The site on this PH domain-containing protein from Ascaridoidea poses a mixed chemical problem. Its strands present aliphatic and aromatic side chains, while the adjoining loops carry charges of both signs, so a binder has to cover a greasy surface and still accommodate its polar edges.

Target sequence: MCSRTKQLNVAKQRVVAMQSVVLKDCILIWVGDHRRVDSLGFAFASRSAILLDDAATMRATFPVDSITSTISKLFPQKQVFFSTDLSTEDNELWSDVVKGIAEDVASNKDFYGIAS

Starting minibinder, 75 residues: MSLLEAIIEFLKEFAEIRKEEKEDYIIYEVTIKGKGEKPPRVYRFIEYADGKEIKVLKKVGDKFEPTAYLAKKKN

Modelled complex:
């Protein structure tokens, strides 16, 4: 089990933390700034699901399983878990988060288990 | 490390974990502190001994309702 952490620059000059954990057949990624798990999504082979949700806050407007499905396209052979404590109402934020994850994967292929 | 153990290891930095191990199954109960004065959110991850999958449940009122099934990937 290998882990790495970095900062992501997102919309409105905001900086958030990203933590990635890589295993043989799965990847877990957390993005946030309050060290909480408000939601957790899963994606594999075109299937996605919400594993943990914040039902009291109704985070369904941009559901974490959709974001996780997008991220999972970077890892077509792996089970992907994505968790966050950020608001789902800010679409610009999520675009920047996905872009930041993709850039980290591209810059650190060895860590993510992507053949060079 | 199993898929369930990996998920729990990831979550333990964010949540309170209680493990219950029985002869036929393992349950990890995950308690996430609510924001402000909201009640905590409670989930169970259940893996049966011959487990093809991990069952995920969310506590709703006094009951646990299924929310997801995770298929184990063969090596």
């Amino acid at each position: 089990m290998c882990s790495r952490t970095k900062q992501l620059n997102v919309a409105k000059q905001r900086v958030v933390a990203m933590q990635s954990v890589v295993l043989k057949d799965c990847i877990l990624i957390w993005v946030g700034d309050h060290r909480r798990v408000d939601s957790l999504g899963f994606a594999f082979a075109s299937r996605s699901a919400i594993l943990l949700d914040d039902a009291a806050t109704m985070r369904a407007t941009f559901p974490v399983d959709s974001i996780t499905s997008t991220i999972s396209k970077l890892f077509p052979q792996k089970q992907v878990f994505f968790s966050t404590d950020l608001s789902t109402e800010d679409n610009e934020l999520w675009s920047d988060v996905v872009k930041g994850i993709a850039e980290d994967v591209a810059s650190n292929k060895d860590f993510y288990g992507i053949a060079s | 490390m199993s898929l369930l153990e990996a998920i729990i290891e990831f979550l333990k930095e964010f949540a309170e974990i209680r493990k219950e191990e029985k002869e036929d199954y393992i349950i990890y109960e995950v308690t996430i502190k609510g924001k402000g004065e909201k009640p905590p959110r409670v989930y169970r991850f259940i893996e049966y001994a011959d487990g093809k999958e991990i069952k995920v449940l969310k506590k709703v009122g006094d009951k646990f309702e299924p929310t997801a099934y995770l298929a184990k990937k063969k090596n």

All structures and binding outcomes here come from computation, and none has been measured. The binder meets the target through its first helix, several strands and nearby loops. Each trial edits the binder and is compared with the template, the best design so far, which is initially the starting sequence.

Trial 1, K to L at position 58, leaves predicted stability about the same. The lysine, on strand 4, forms a salt bridge with target D53, whereas leucine finds no lasting partner. New contacts from binder I32 to target V37 and binder R41 to target D53 may compensate. The template stays.

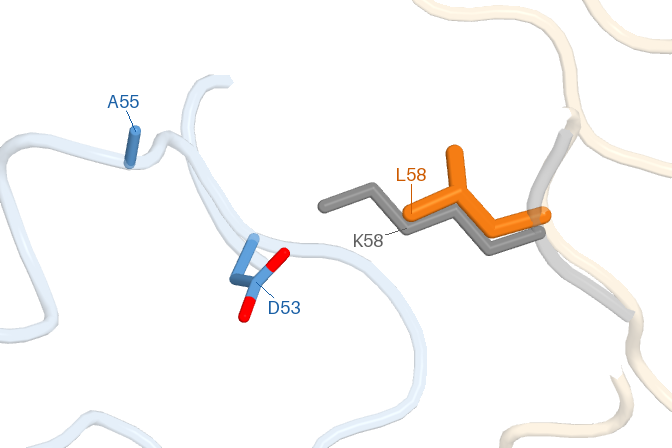
K to L at position 58, with the old side chain in gray, the new one in orange, and target D53 and A55 in blue. Here and below, any dashes link polar atoms that lie close in one sampled model; the text counts only contacts that most of the models share.

Trial 2, Y to D at position 43, is predicted to destabilize the complex. This strand 3 tyrosine rests against target L52 and hydrogen bonds to target D53, including its backbone. The variant cannot be placed reliably, but losing the ring and bringing an acid near D53 are plausible causes.

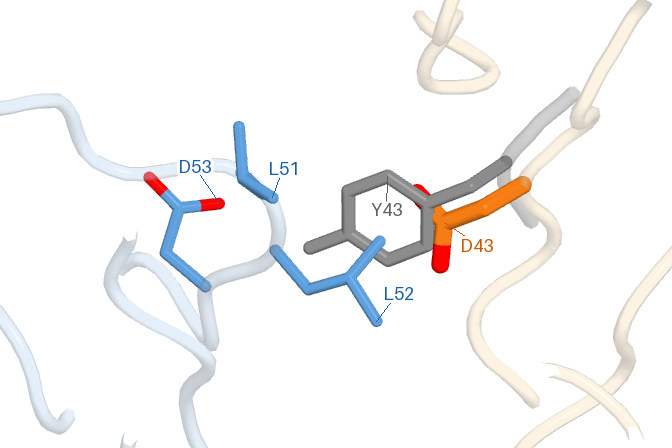
Y to D at position 43, beside target L51, L52 and D53.

Trial 3 combines R to L at position 41 with Y to I at position 69, and the prediction is a less stable complex. Binder R41, on strand 3, hydrogen bonds to the backbone of target V37, D38 and D53, while Y69, on strand 5, has no persistent contact. A leucine side chain cannot make those bonds, which makes it the likelier culprit, though the edits are not separated and the new pose is uncertain.

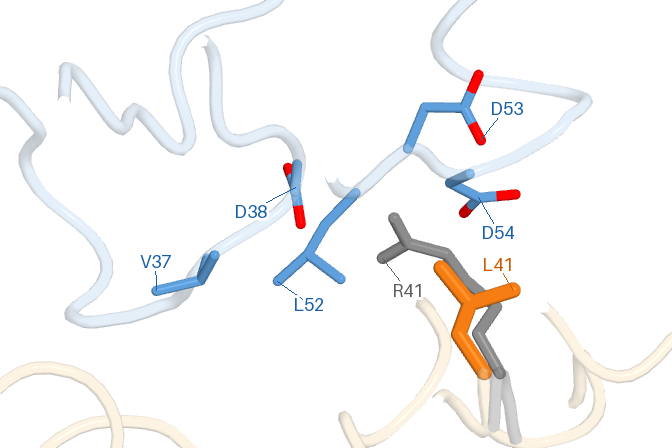
R to L at position 41, with target V37, D38, D53 and D54.

In trial 4, E to R at position 13 and K to E at position 35 make little predicted difference. Helix position 13 trades a salt bridge with target R35 for a hydrogen bond to target Q19. Loop position 35 gives up its bridge to target D38 and pairs with target R36, formerly a like-charged neighbour. These exchanges may roughly cancel, and neither edit is kept.

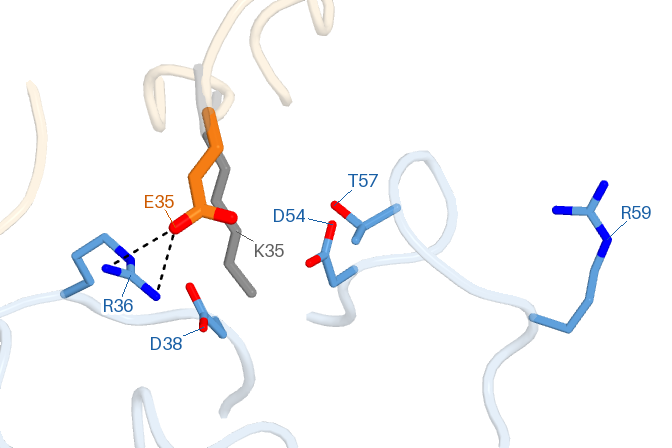
K to E at position 35, near target R36 and D38.

Trial 5, A to G at position 68 with N to R at position 75, is predicted to be neutral. On strand 5, alanine grazes target I50 and L51, and glycine only L51. Neither residue at 75 engages the target steadily. Binder V56 and T67 gain contacts with target L51, while binder E9 and K73 lose theirs with target M1 and D25, respectively. The template is unchanged.

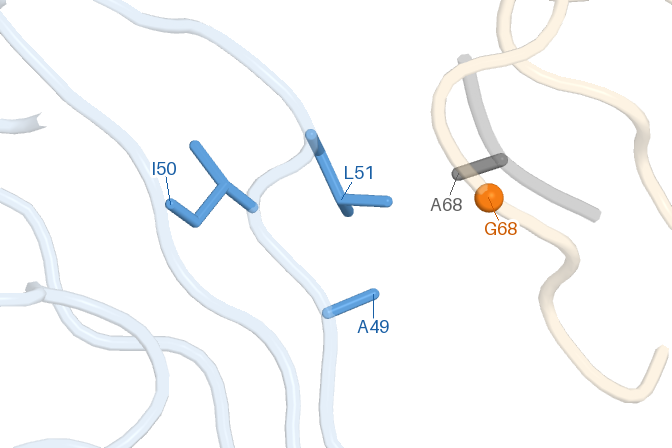
A to G at position 68, alongside target A49, I50 and L51.

Trial 6 makes L to P at position 70, and predicted stability hardly moves. The strand 5 leucine lies against target F42, L51 and F81, and proline gives up those contacts. However, binder Y69 now reaches target F42 and L51, perhaps standing in for it. The proline is not retained.

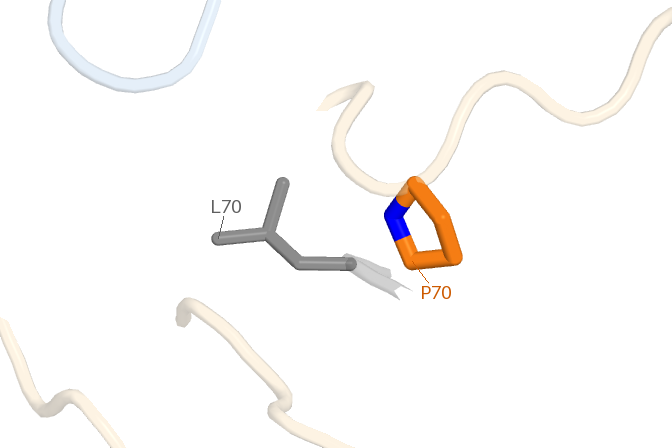
L to P at position 70, with the old binder laid onto the new pose and no target residue near enough to draw.

Trial 7, L to F at position 11, is expected to destabilize the complex. This helix leucine fits against target V37 and L52. A rigid, larger ring may crowd that space, although there is no dependable pose to confirm it.

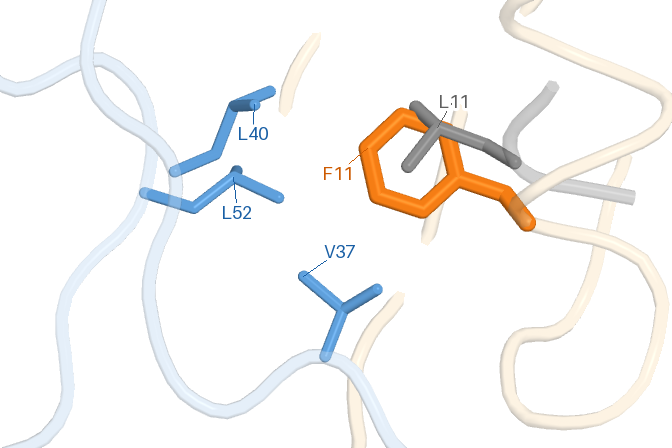
L to F at position 11, with target V37, L40 and L52.

Trial 8 pairs I to L at position 7 with L to F at position 70, and together they are predicted to stabilize the complex greatly. Helix position 7 keeps its contact with target F81 and now reaches target L40. Binder F70 meets the same target F42, L51 and F81 as before, but offers a broader, aromatic face. Better hydrophobic filling probably outweighs the contacts lost from binder E9 to target M1 and binder F10 to target S83. Neither edit can be credited alone, and both enter the template.

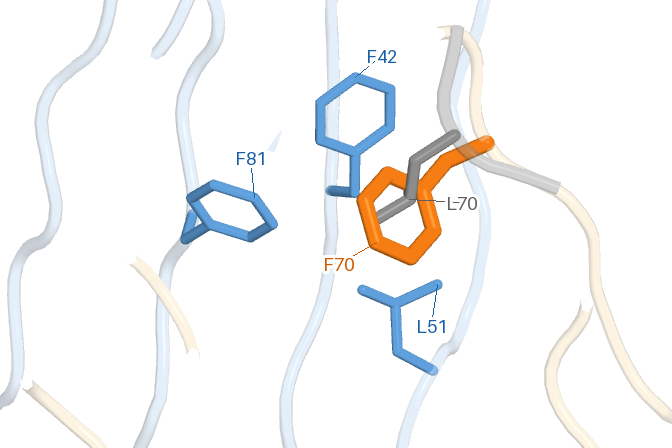
L to F at position 70, among target F42, L51 and F81.

With M to Y at position 1 and F to D at position 14, trial 9 gives a large predicted destabilization. Binder M1 only brushes target L23, but F14, on the helix, lies against target W30, R35, R36 and V37. The variant's placement is unresolved. Loss of the ring is the more plausible cause, even with arginines nearby to receive an acid, but this pair cannot prove it.

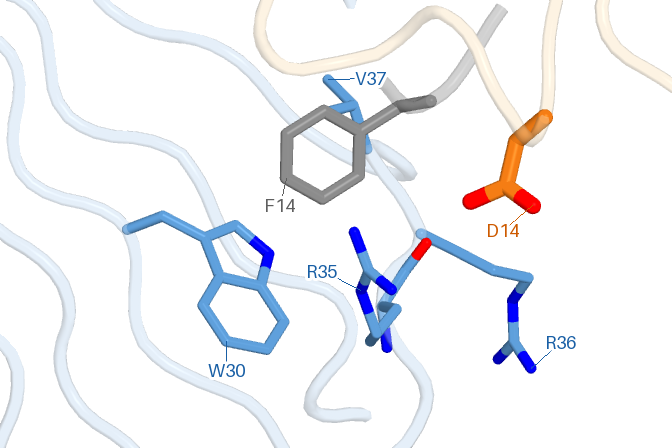
F to D at position 14, with target W30, R35, R36 and V37.

Trial 10, L to N at position 7, is predicted to destabilize the complex severely. Leucine contacts target L40 and F81, and no trustworthy pose emerges with asparagine. The two are similar in size, so the likely cost is putting a polar amide among nonpolar groups.

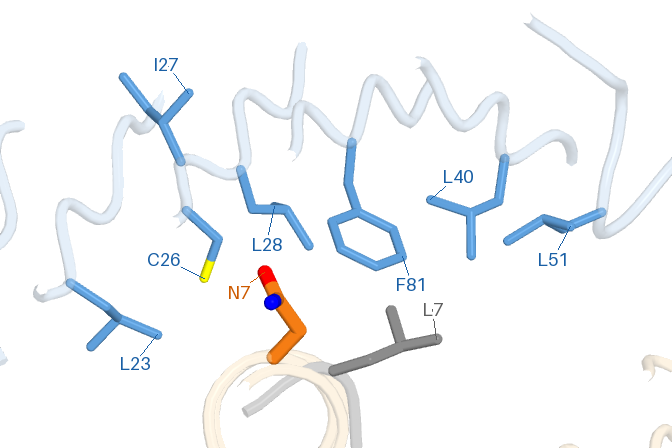
L to N at position 7, with target residues including L28, L40 and F81.

In trial 11, F to E at position 10 and E to Q at position 53 sharply lower predicted stability. Binder F10, on the helix, covers target L28 and W30, and binder E53, on strand 4, forms a salt bridge with target R47. Charging the first site and neutralizing the second could both hurt, and the resulting geometry is too uncertain to read.

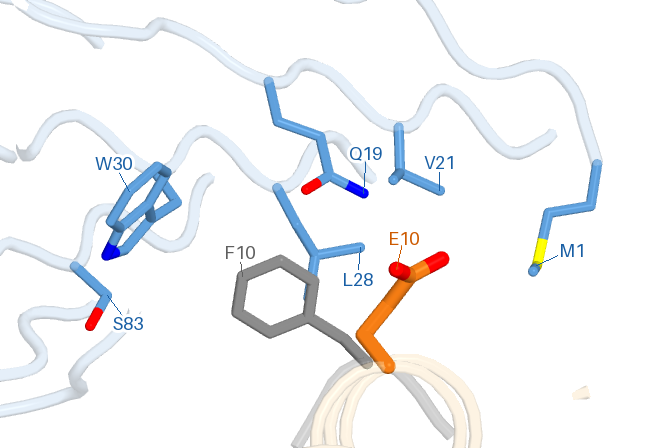
F to E at position 10, with the variant laid onto the earlier design's pose near target V21, L28 and W30.

Trial 12, F to T at position 10 alone, strongly destabilizes the modelled complex. Threonine still touches target L28 and picks up V21, but loses W30. Since even an uncharged replacement fares badly, this position appears to need a large hydrophobic side chain.

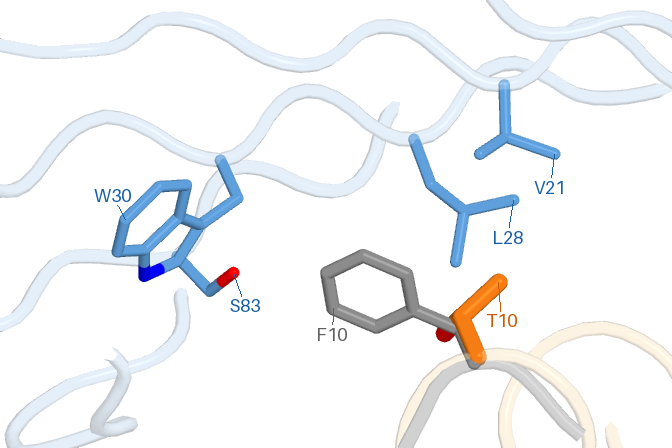
F to T at position 10, with target V21, L28, W30 and S83.

Trial 13, T to H at position 67, is predicted to stabilize the complex. The threonine on strand 5 has no steady partner, whereas histidine leans on target L51 and hydrogen bonds to the backbone of target I50 and L51. It probably satisfies polar groups along an otherwise greasy strand. Binder R41 loses its bond to the backbone of target V37, but H67 joins the template.

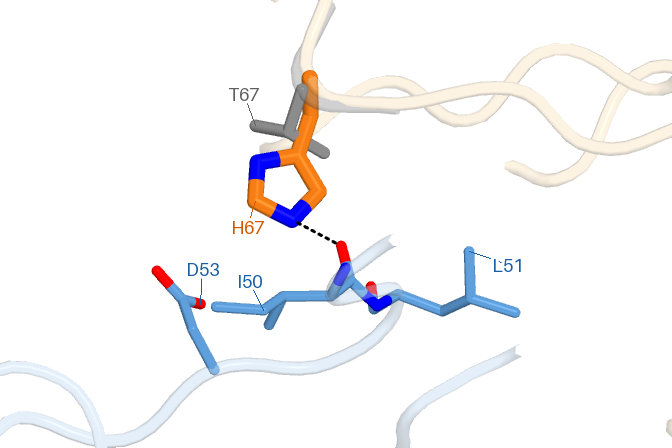
T to H at position 67, beside target I50, L51 and D53.

Trial 14 changes R to N at position 41, with destabilization the predicted result. Arginine, despite the like charge of target R36 nearby, bonds to the backbone of target D38 and D53 and touches D38 and D54. Asparagine holds none of these contacts. Read with the earlier leucine, this suggests a need for both reach and hydrogen bond donors.

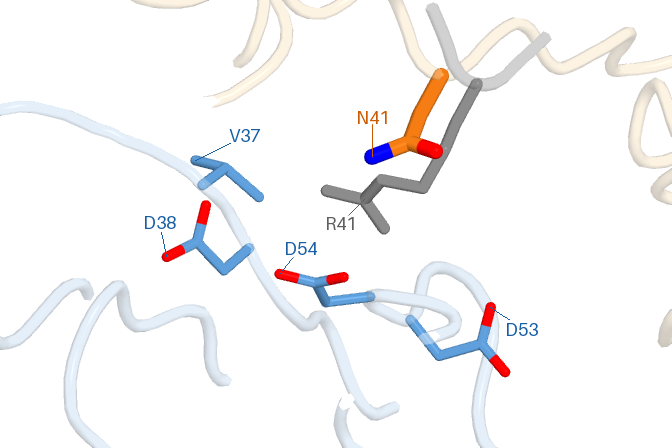
R to N at position 41, with target V37, D38, D53 and D54.

Trial 15, F to G at position 70, is predicted to destabilize the complex greatly. The ring's contacts with target F42, L51 and F81 give way to a faint touch on target A49 and I50. Binder I54 reaches target F81, but binder A71 and K73 release target Q79 and D25, respectively. Unlike the proline trial on an earlier template, binder Y69 gains no substitute contacts, which may explain the difference.

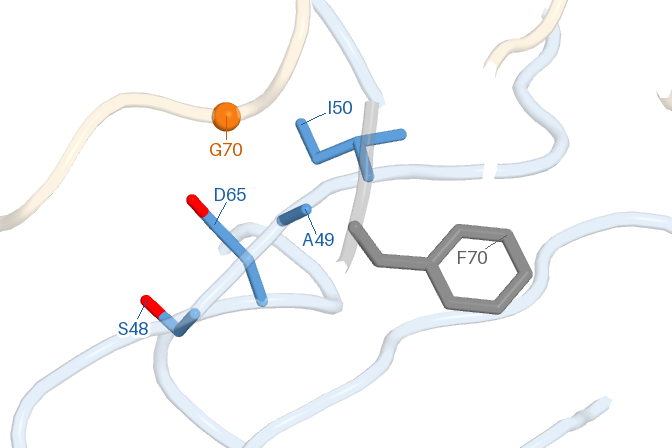
F to G at position 70, with the old binder laid onto the new pose near target S48, A49 and I50.

In trial 16, K to H at position 58 destabilizes the predicted complex. The salt bridge to target D53 disappears without replacement, as do the links from binder A71 to target Q79 and binder K73 to target D25. Leucine was tolerated here on the starting template, so the lost D53 bridge alone does not explain the result.

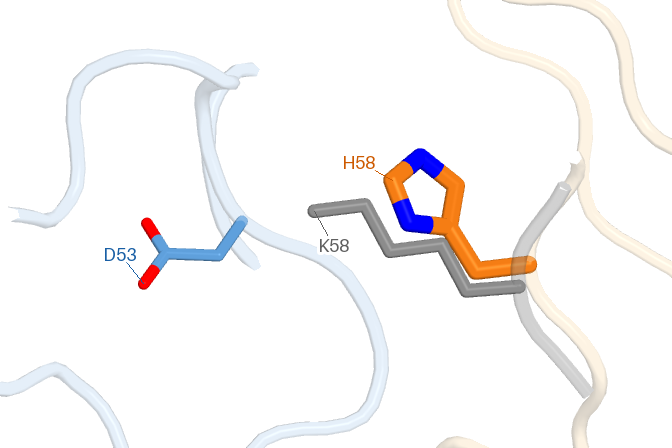
K to H at position 58, with target D53.

Trial 17, A to F at position 6, is predicted to stabilize the complex. The helix alanine only skims target L23, C26 and L28, while phenylalanine settles against target M1, V21, L23, C26, I27, L28 and F81, apparently filling vacant hydrophobic space. Binder M1, L3 and F10 also gain contacts with target L23, F42 and V37, respectively, although binder A71 loses its hydrogen bond to target Q79. The edit is kept.

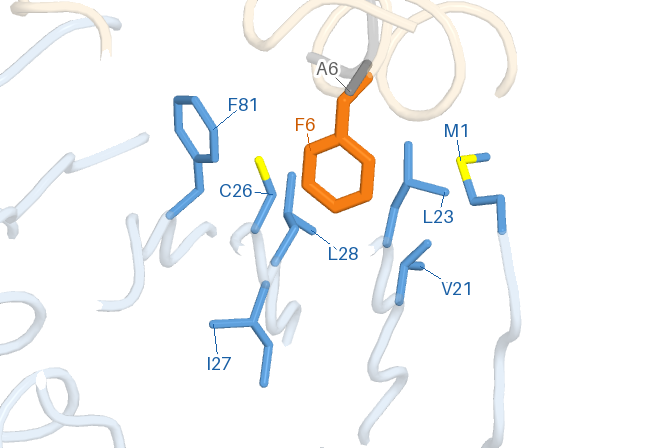
A to F at position 6, among target residues including V21, L23, C26, L28 and F81.

The best design overall carries F6, L7, H67 and F70. Its complex is predicted to be far more stable than the starting one, and its interface is modelled with confidence.

Final sequence: MSLLEFLIEFLKEFAEIRKEEKEDYIIYEVTIKGKGEKPPRVYRFIEYADGKEIKVLKKVGDKFEPHAYFAKKKN

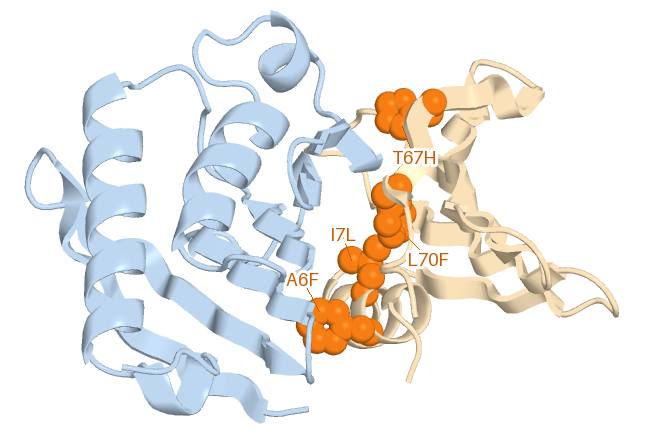
The whole final complex, with the target in pale blue, the binder in pale orange, and side chains that differ from the start as orange spheres.

Against this target, the predictions favor a hydrophobic helix face: aromatic rings at binder positions 6, 10 and probably 14, covering target L23, L28 and W30, with leucines at 7 and 11. From strand 5, they favor phenylalanine at 70 against target F42, L51 and F81, and histidine at 67 to bond with the target backbone. Binder R41 and Y43 supply far-reaching hydrogen bond donors around target D38 and D53. The charges at binder 13 and 35 tolerate being swapped together, while lysine remains the safer choice at 58. The predictions argue against small or polar replacements at 7, 10 and 14, glycine at 70, a bulky ring at 11, and shortening the side chains at 41 and 43.